Target, a PcfJ domain-containing protein: MSPWQMEELCSVPELKAEGKVMNHCVAGYAHRCKQGHSAIFSLRRYETHADGQTDLKSYATLEVRVLSRKIVQIQAYHNRPVNGVVMSMIRQWATAHQLM

Starting nanobody, numbered sequentially along the chain: QVQLQESGGGLVQAGGSLRLSCAASGHTFSIRLMGWFRQAPGKEREFVGAIYRRSGLTSYADSVKDRFTISRDNAKNTVYLEMNNLKPEDTAVYYCAAGESGRTSFFFPGAYDYWGQGTQVTVSS

The predicted pose of the binder on its target:
């Protein structure tokens, strides 16, 4: 099973926690999400550290416009573009969900 | 824990329509993603479609795209599978599945934590 998860962020506290971890502004996401226009996702991966501990690390925050099924924003840490591995995972997920 | 109960299966003629329901009970607020799978005799369980519970964002296998629609009623903790223009090859036991996380591998059965007992759909020619 893939260590990657695409978690829908379902509440204002979850959105704020994502913004804090990723050091990017998510205030507009909360507003659009509450209005039902957007669905917000966090691409995360299980990471195993040298001491054997496993945690779940955020790699990208995505905004999907629900009606158009379009990914309208993808942001990595500090609003930077995602790397190629992360983008590849996003594209696979988007293809499987028939997103544009 | 979460329990899933499918209903609505039966016998229908080719070209017909059928609506399946999956009612969830128990610790349901932990569920993020719901899926539908099906298994025909002698075949592996195959992905039909999935829905994210909050947004209602859906996905479908190519073989059922444009004929099947997944929806949800979160107040009732229920997801639906509306099947239109049914074909004999749609004959299978249909399973509802639920996941506490939205794994990127959502089209594999192993991505889901809970399963229903299944409901038989038979499409006659």
């Amino acid at each position: 099973m893939s260590p990657w998860q695409m978690e829908e962020l379902c509440s204002v506290p979850e959105l704020k926690a994502e913004g804090k971890v990723m050091n990017h502004c998510v205030a507009g996401y909360a507003h659009r999400c509450k209005q039902g226009h957007s669905a917000i996702f966090s691409l995360r991966r299980y990471e195993t550290h040298a001491d054997g501990q496993t945690d779940l690390k955020s790699y990208a925050t995505l905004e999907v416009r629900v009606l158009s099924r379009k990914i309208v924003q993808i942001q990595a840490y500090h609003n930077r573009p995602v790397n190629g591995v992360v983008m590849s995972m996003i594209r696979q997920w988007a293809t499987a969900h028939q997103l544009m | 824990q979460v329990q899933l109960q499918e209903s609505g299966g039966g016998l229908v003629q080719a070209g017909g329509s059928l609506r399946l329901s999956c009612a969830a009970s128990g610790h349901t607020f932990s569920i993020r993603l719901m899926g539908w799978f099906r298994q025909a005799p002698g075949k592996e369980r195959e992905f039909v479609g999935a829905i994210y519970r909050r947004s209602g964002l859906t996905s479908y296998a190519d073989s059922v795209k444009d004929r099947f629609t997944i929806s949800r009623d979160n107040a009732k903790n229920t997801v639906y599978l509306e099947m239109n223009n049914l074909k004999p090859e749609d004959t299978a036991v249909y399973y509802c599945a639920a996941g506490e996380s939205g794994r990127t591998s959502f089209f594999f059965p192993g991505a889901y934590d809970y399963w229903g007992q299944g409901t038989q759909v038979t499409v006659s020619s």

All structures and effects described here are computed, and none has been confirmed by experiment.

The first variant is L33M/T104V. Leu33 in CDR1 has no steady target contact, while Thr104 in CDR3 hydrogen-bonds to the backbone of target Trp4 and packs against Trp4, Gln5, Met6 and Met89. The binder carrying both mutations is predicted to outperform the starting design and becomes the reference. Met33 grazes target His97, and Val104 keeps the main-chain bond to target Trp4 but touches fewer residues. A new salt bridge from binder Arg32 to target Glu7 may contribute, though neither mutation can be credited alone.

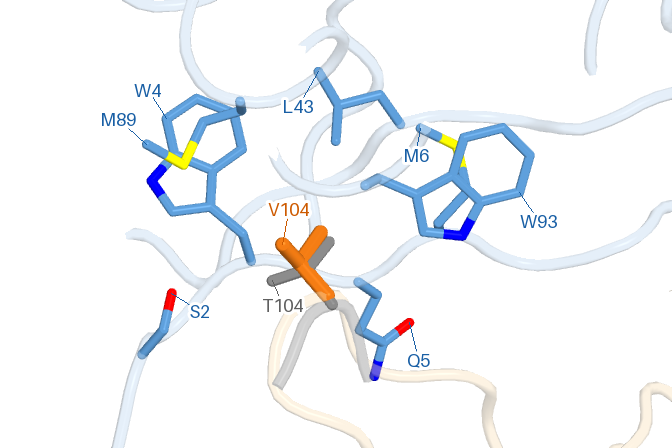
T104V near target Trp4, Gln5 and Met6, with the old side chain gray, the new one orange and target residues blue. In every panel, a dashed line is a polar contact in that particular model; only those that persist from model to model count as bonds in the text.

S55L/G102I replaces CDR2 Ser55, which hydrogen-bonds to target Glu8, and CDR3 Gly102, whose backbone bonds to target Met6 and Glu7. Benchmarked against the reference, it ranks far lower for predicted binding. No reliable pose emerges, but a branched side chain may obstruct the close backbone approach that glycine allows.

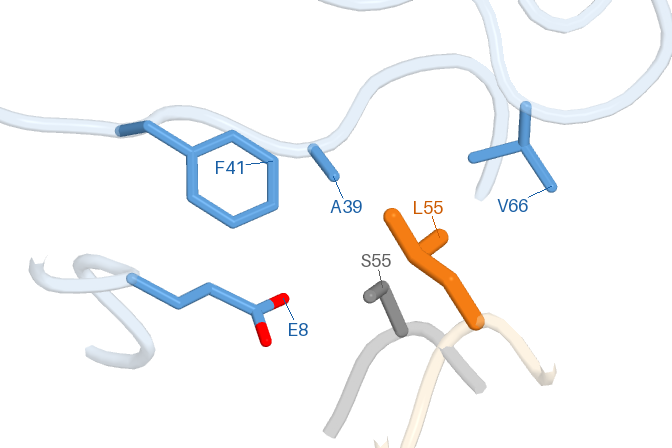
S55L near target Glu8, Ala39 and Phe41.

R32N/G102R changes the same glycine and CDR1 Arg32, which forms salt bridges with target Glu7 and Glu14 and bonds to the Glu8 backbone. Versus the reference, this variant is expected to bind far more weakly. Its placement is uncertain, and either lost charge pairing or crowding at position 102 could be responsible.

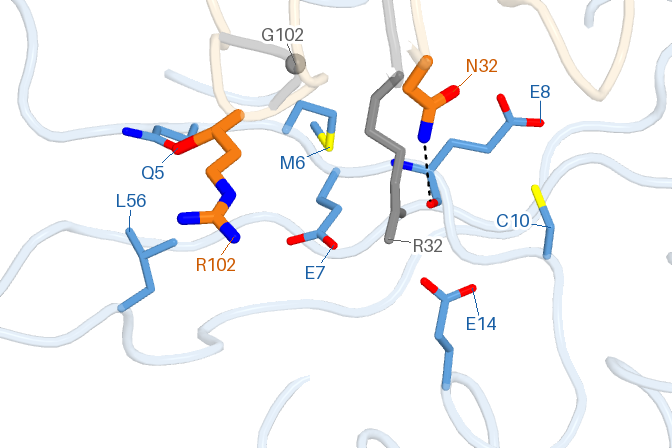
R32N/G102R near target Met6, Glu7 and Glu14.

R103N/F106Q alters CDR3, where Arg103 brushes the target's N-terminal segment and Phe106 rests on target Ala96 and His97. This binder is predicted to underperform the reference. Asn103 touches target Met1 and bonds to Ser2 and Gln5, while Gln106 bonds to target His97. These additions apparently fail to compensate for other changes, including the lost bond from binder Ser59 to target Ala96.

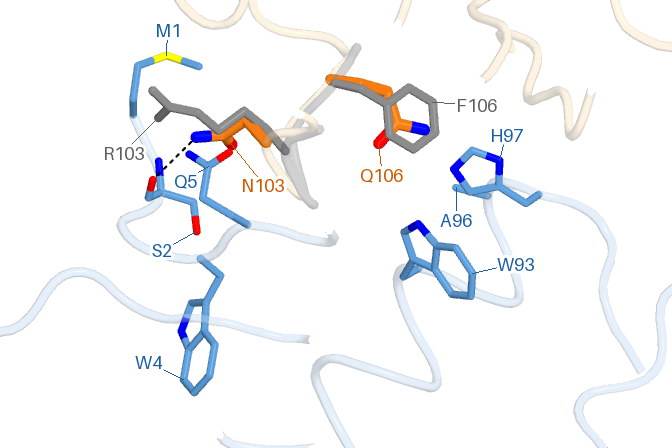
R103N/F106Q near target Ser2, Gln5 and His97.

In Y52R/L57F, both original CDR2 residues pack against target Phe41, Trp93 and His97, and Tyr52 also hydrogen-bonds to target Met6 and Trp93. The variant ranks far below the reference for computed binding. Arg52 keeps much of the packing but bonds to target His97 instead of Trp93, and Phe57 leaves both of those residues. A charge may be poorly suited to this aromatic patch.

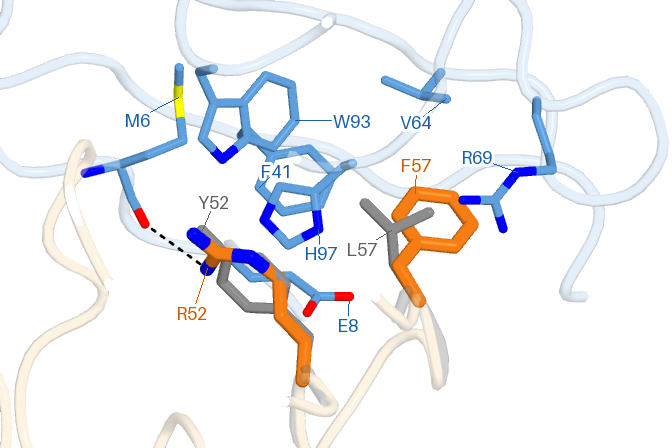
Y52R/L57F near target Phe41, Trp93 and His97.

T58Q/S101W replaces CDR2 Thr58, whose backbone bonds to target Arg69 and His97, and CDR3 Ser101, which skims target Gln5 and Glu7. Modelled binding is much weaker than that of the reference. Trp101 packs against both target neighbours, but Gln58 keeps only the Arg69 bond and binder Ser59 loses its bond to target Ala96, suggesting an unsettled CDR2.

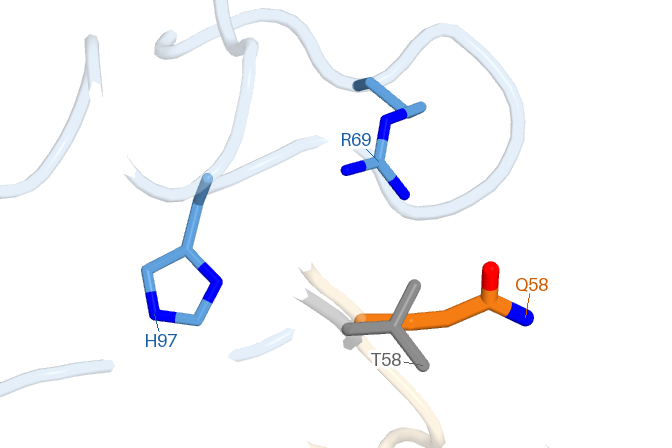
T58Q near target Arg69 and His97.

S59Y/F106L changes CDR2 Ser59, which bonds to the target Ala96 backbone and touches His97, and Phe106, which lies against the same pair. The resulting binder is predicted to fall far short of the reference. Tyr59 keeps only the His97 contact, and Leu106 scarcely reaches it. Binder Tyr52 and Leu57 stop packing against target Trp93, perhaps because the larger residue at 59 displaces the loop.

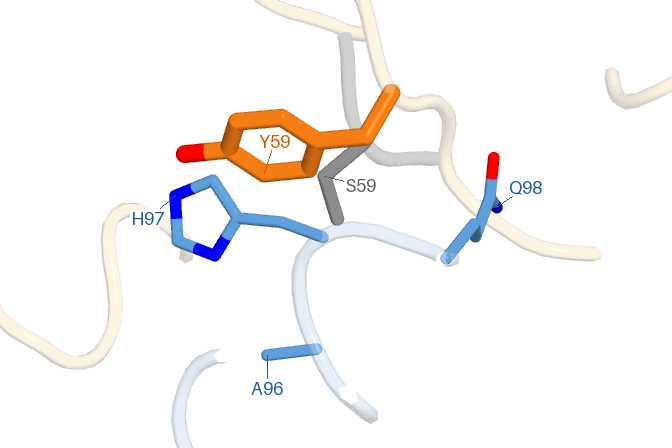
S59Y near target Ala96, His97 and Gln98.

E100F/G102W puts aromatic rings in place of CDR3 Glu100, which grazes target Glu7, and Gly102, which pairs with the target Met6 backbone. Against the reference, it ranks far lower for predicted binding. The complex cannot be modelled with confidence, again consistent with little room at position 102.

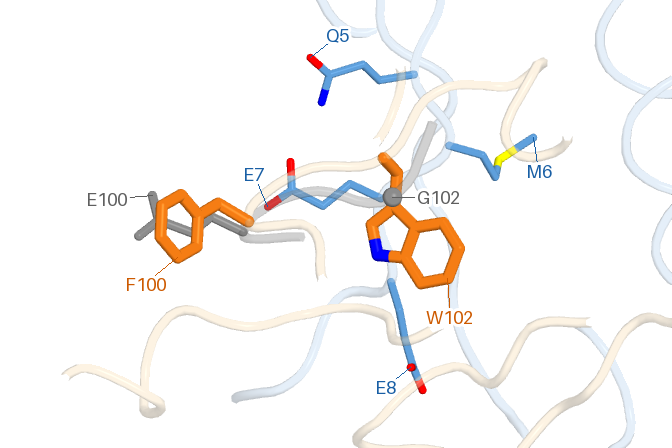
E100F/G102W near target Gln5, Met6 and Glu7.

Y52H/R103K shortens Tyr52, seated in the target's aromatic patch, and Arg103, loosely touching its N-terminal segment. This variant is expected to bind more weakly than the reference. Lys103 packs against target Gln5, while His52 retains target Phe41 and His97 but loses Met6, Glu8 and Trp93. The smaller ring probably spans the patch less well.

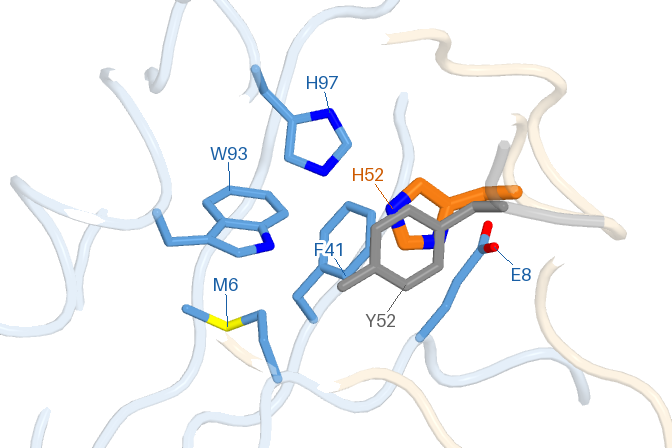
Y52H near target Met6, Phe41, Trp93 and His97.

S59Y/F108T replaces Ser59, the partner of target Ala96 and His97, and CDR3 Phe108, which has no stable target contact. The binder carrying them is predicted to underperform the reference by a wide margin. No dependable pose is available to explain this, though both Tyr59 variants so far fare badly.

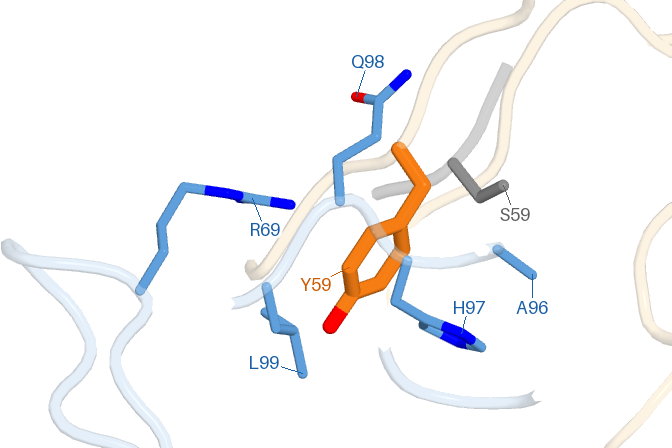
S59Y near target Arg69, Ala96 and His97.

F29S/R32S trims two CDR1 residues: Phe29, without a steady target contact, and Arg32, paired with target Glu7 and Glu14. It ranks below the reference for computed binding. Ser29 remains unengaged and Ser32 only grazes target Glu8. The lost salt bridges are the likely cost, perhaps softened as binder Arg54 takes over target Glu14.

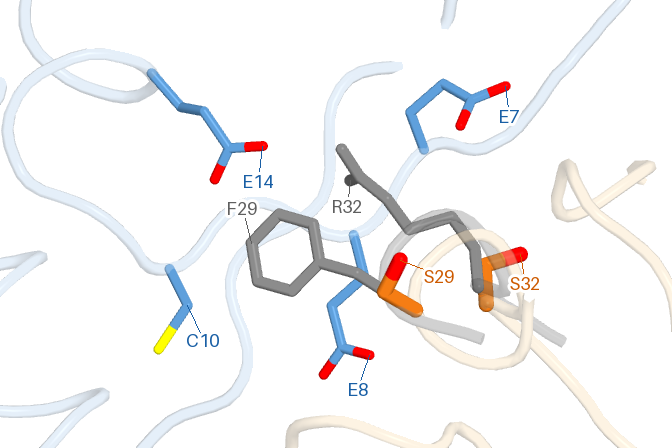
F29S/R32S with target Glu7, Glu8 and Glu14.

G102I/V104N alters the CDR3 residues whose backbones pair with target Met6 and Trp4, respectively. Predicted binding is far weaker than for the reference. As with every Gly102 replacement, no credible pose is found, suggesting that pairing with this target strand depends on glycine.

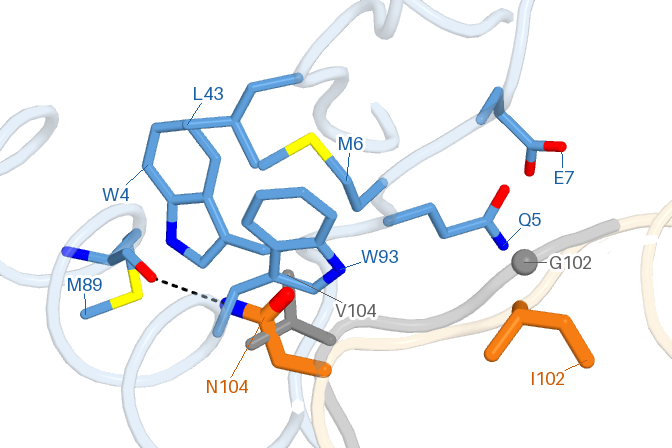
G102I/V104N near target Trp4, Gln5 and Met6.

S101T/V104T enlarges Ser101, lightly touching target Gln5 and Glu7, and reverts Val104, which sits against target Trp4 and Gln5. This binder is predicted to perform far worse than the reference. Thr101 packs against target Gln5, and Thr104 regains a side-chain bond to target Trp4 and contact with Met6. These gains do not explain the decline, although it agrees with the first variant in favoring valine.

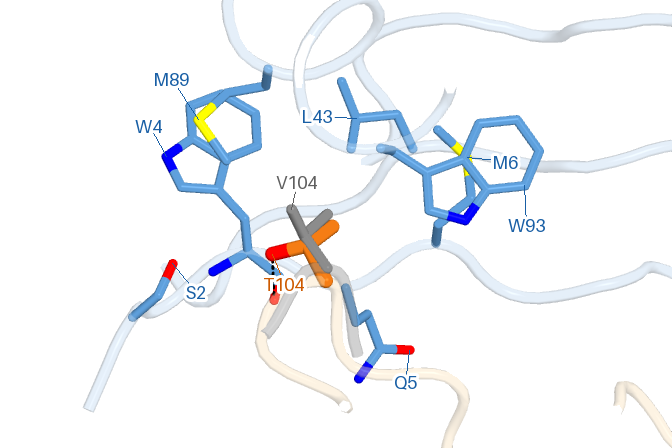
V104T near target Trp4, Met6 and Met89.

G99A/F107R changes Gly99 and Phe107, two CDR3 residues without steady target contacts. Benchmarked against the reference, it ranks higher for predicted binding and is carried forward as the new reference. Ala99 remains unengaged, whereas Arg107 packs against target Ala96 and bonds to its backbone. Binder Val104 and Phe106 also reach target Trp93, so the mutations together may seat CDR3 better on that helix.

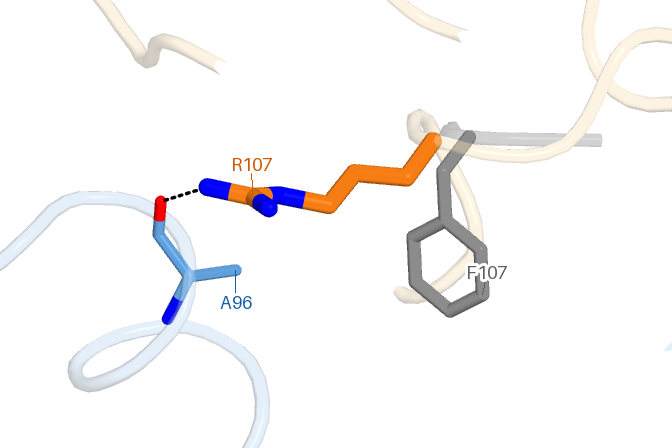
F107R near target Ala96.

R54F/S59Y replaces CDR2 Arg54, which packs against target Glu8 and Cys10 and bonds to the Cys10 and Cys33 backbones, and Ser59, bonded to target Ala96. The variant is expected to bind far more weakly than the updated reference. Phe54 keeps the packing but loses both cysteine bonds, and Tyr59 bonds to target His97 instead. Losing these backbone anchors plausibly explains the drop.

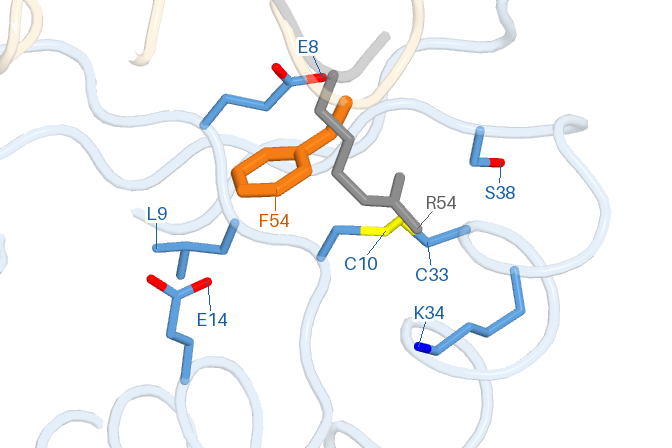
R54F near target Glu8, Cys10 and Cys33.

S59N/S101G changes Ser59, beside target Ala96 and His97, and Ser101, which skims target Gln5 and Glu7. This binder is predicted to underperform the reference greatly. Gly101 only brushes target Glu7, and Asn59 touches target His97 without the Ala96 bond. Even asparagine may be too large here, although glycine could also loosen CDR3.

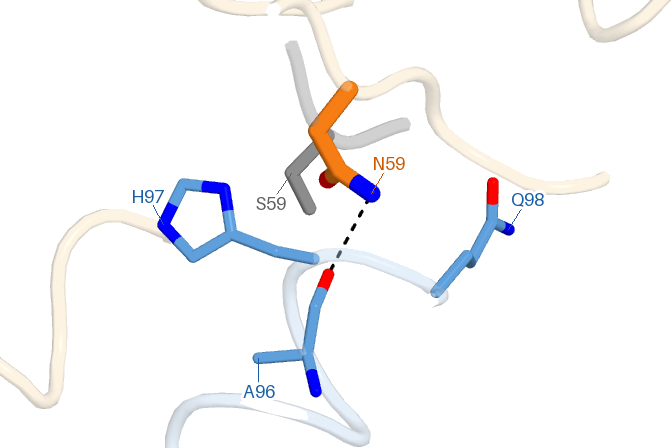
S59N near target Ala96, His97 and Gln98.

S55N/F106W enlarges Ser55, bonded to target Glu8, and Phe106, now packed against target Trp93, Ala96 and His97. It ranks far below the reference for computed binding. The pose is too uncertain to assign contacts, and crowding at either site is possible.

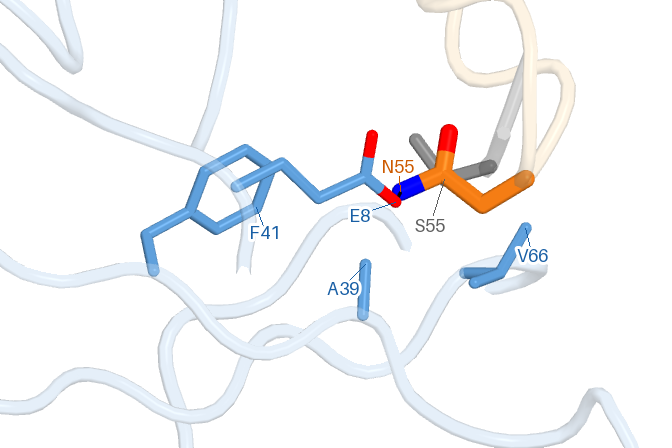
S55N near target Glu8, Ala39 and Phe41.

T58V/V104K replaces Thr58, whose backbone bonds to target Arg69, and Val104, which contacts target Trp4, Gln92 and Trp93. Versus the reference, modelled binding is far weaker. Val58 preserves its bond, but Lys104 loses the pairing with target Trp4 and merely grazes Gln5. A long, charged side chain probably fits poorly between the tryptophans.

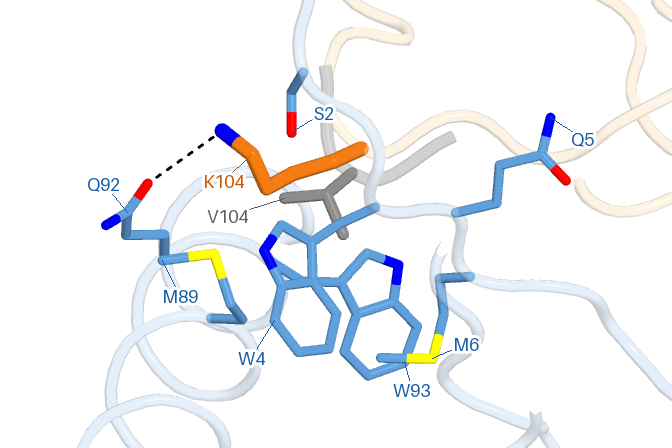
V104K near target Trp4, Gln92 and Trp93.

R32K/F106D exchanges Arg32, salt-bridged to target Glu7 and Glu14, and Phe106, resting on target Trp93, Ala96 and His97. The binder carrying both is predicted to roughly match the reference, which is retained. Lys32 keeps target Glu8, Cys10 and Glu14, and Asp106 bonds to target His97. Binder Tyr52 and Leu57 lose their packing against target Trp93, while Leu57 gains target Val64, Val66 and Arg69. The conserved positive charge and new contacts may offset the losses.

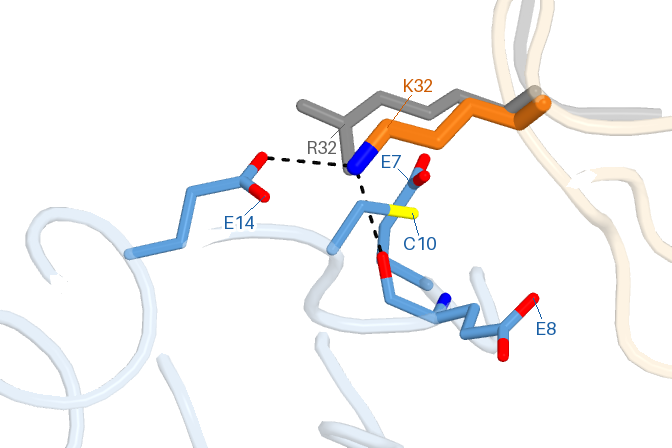
R32K near target Glu7, Glu8, Cys10 and Glu14.

The best design overall carries L33M/G99A/T104V/F107R. It is predicted to bind far better than the starting nanobody, with moderate confidence in the modelled interface.

Final sequence: QVQLQESGGGLVQAGGSLRLSCAASGHTFSIRMMGWFRQAPGKEREFVGAIYRRSGLTSYADSVKDRFTISRDNAKNTVYLEMNNLKPEDTAVYYCAAAESGRVSFRFPGAYDYWGQGTQVTVSS

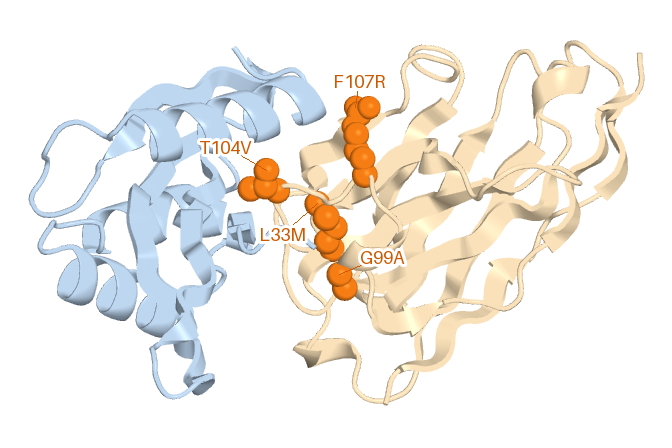
The final complex, with the target pale blue, the binder pale orange and side chains that differ from the start as orange spheres.

The predictions favor a binder that pairs with the target strand around Trp4 to Glu8 while covering the Trp93 to His97 helix. Because all mutations come in pairs, preferences at single positions are inferred. In CDR3, they point to glycine at 102 and compact, nonpolar valine at 104 for backbone pairing, and to Arg107, accompanied by Ala99, for reaching target Ala96. CDR1 position 32 appears to need a positive charge facing target Glu14. In CDR2, Tyr52 and Leu57 cover the target's aromatic patch, Arg54 bonds to its backbone, and the small serines at 55 and 59 bond to target Glu8 and Ala96. Position 106 need not be aromatic, at least alongside Lys32. The predictions disfavor any side chain at 102, polar or charged residues at 104, larger residues at 55 or 59, and replacement of Tyr52.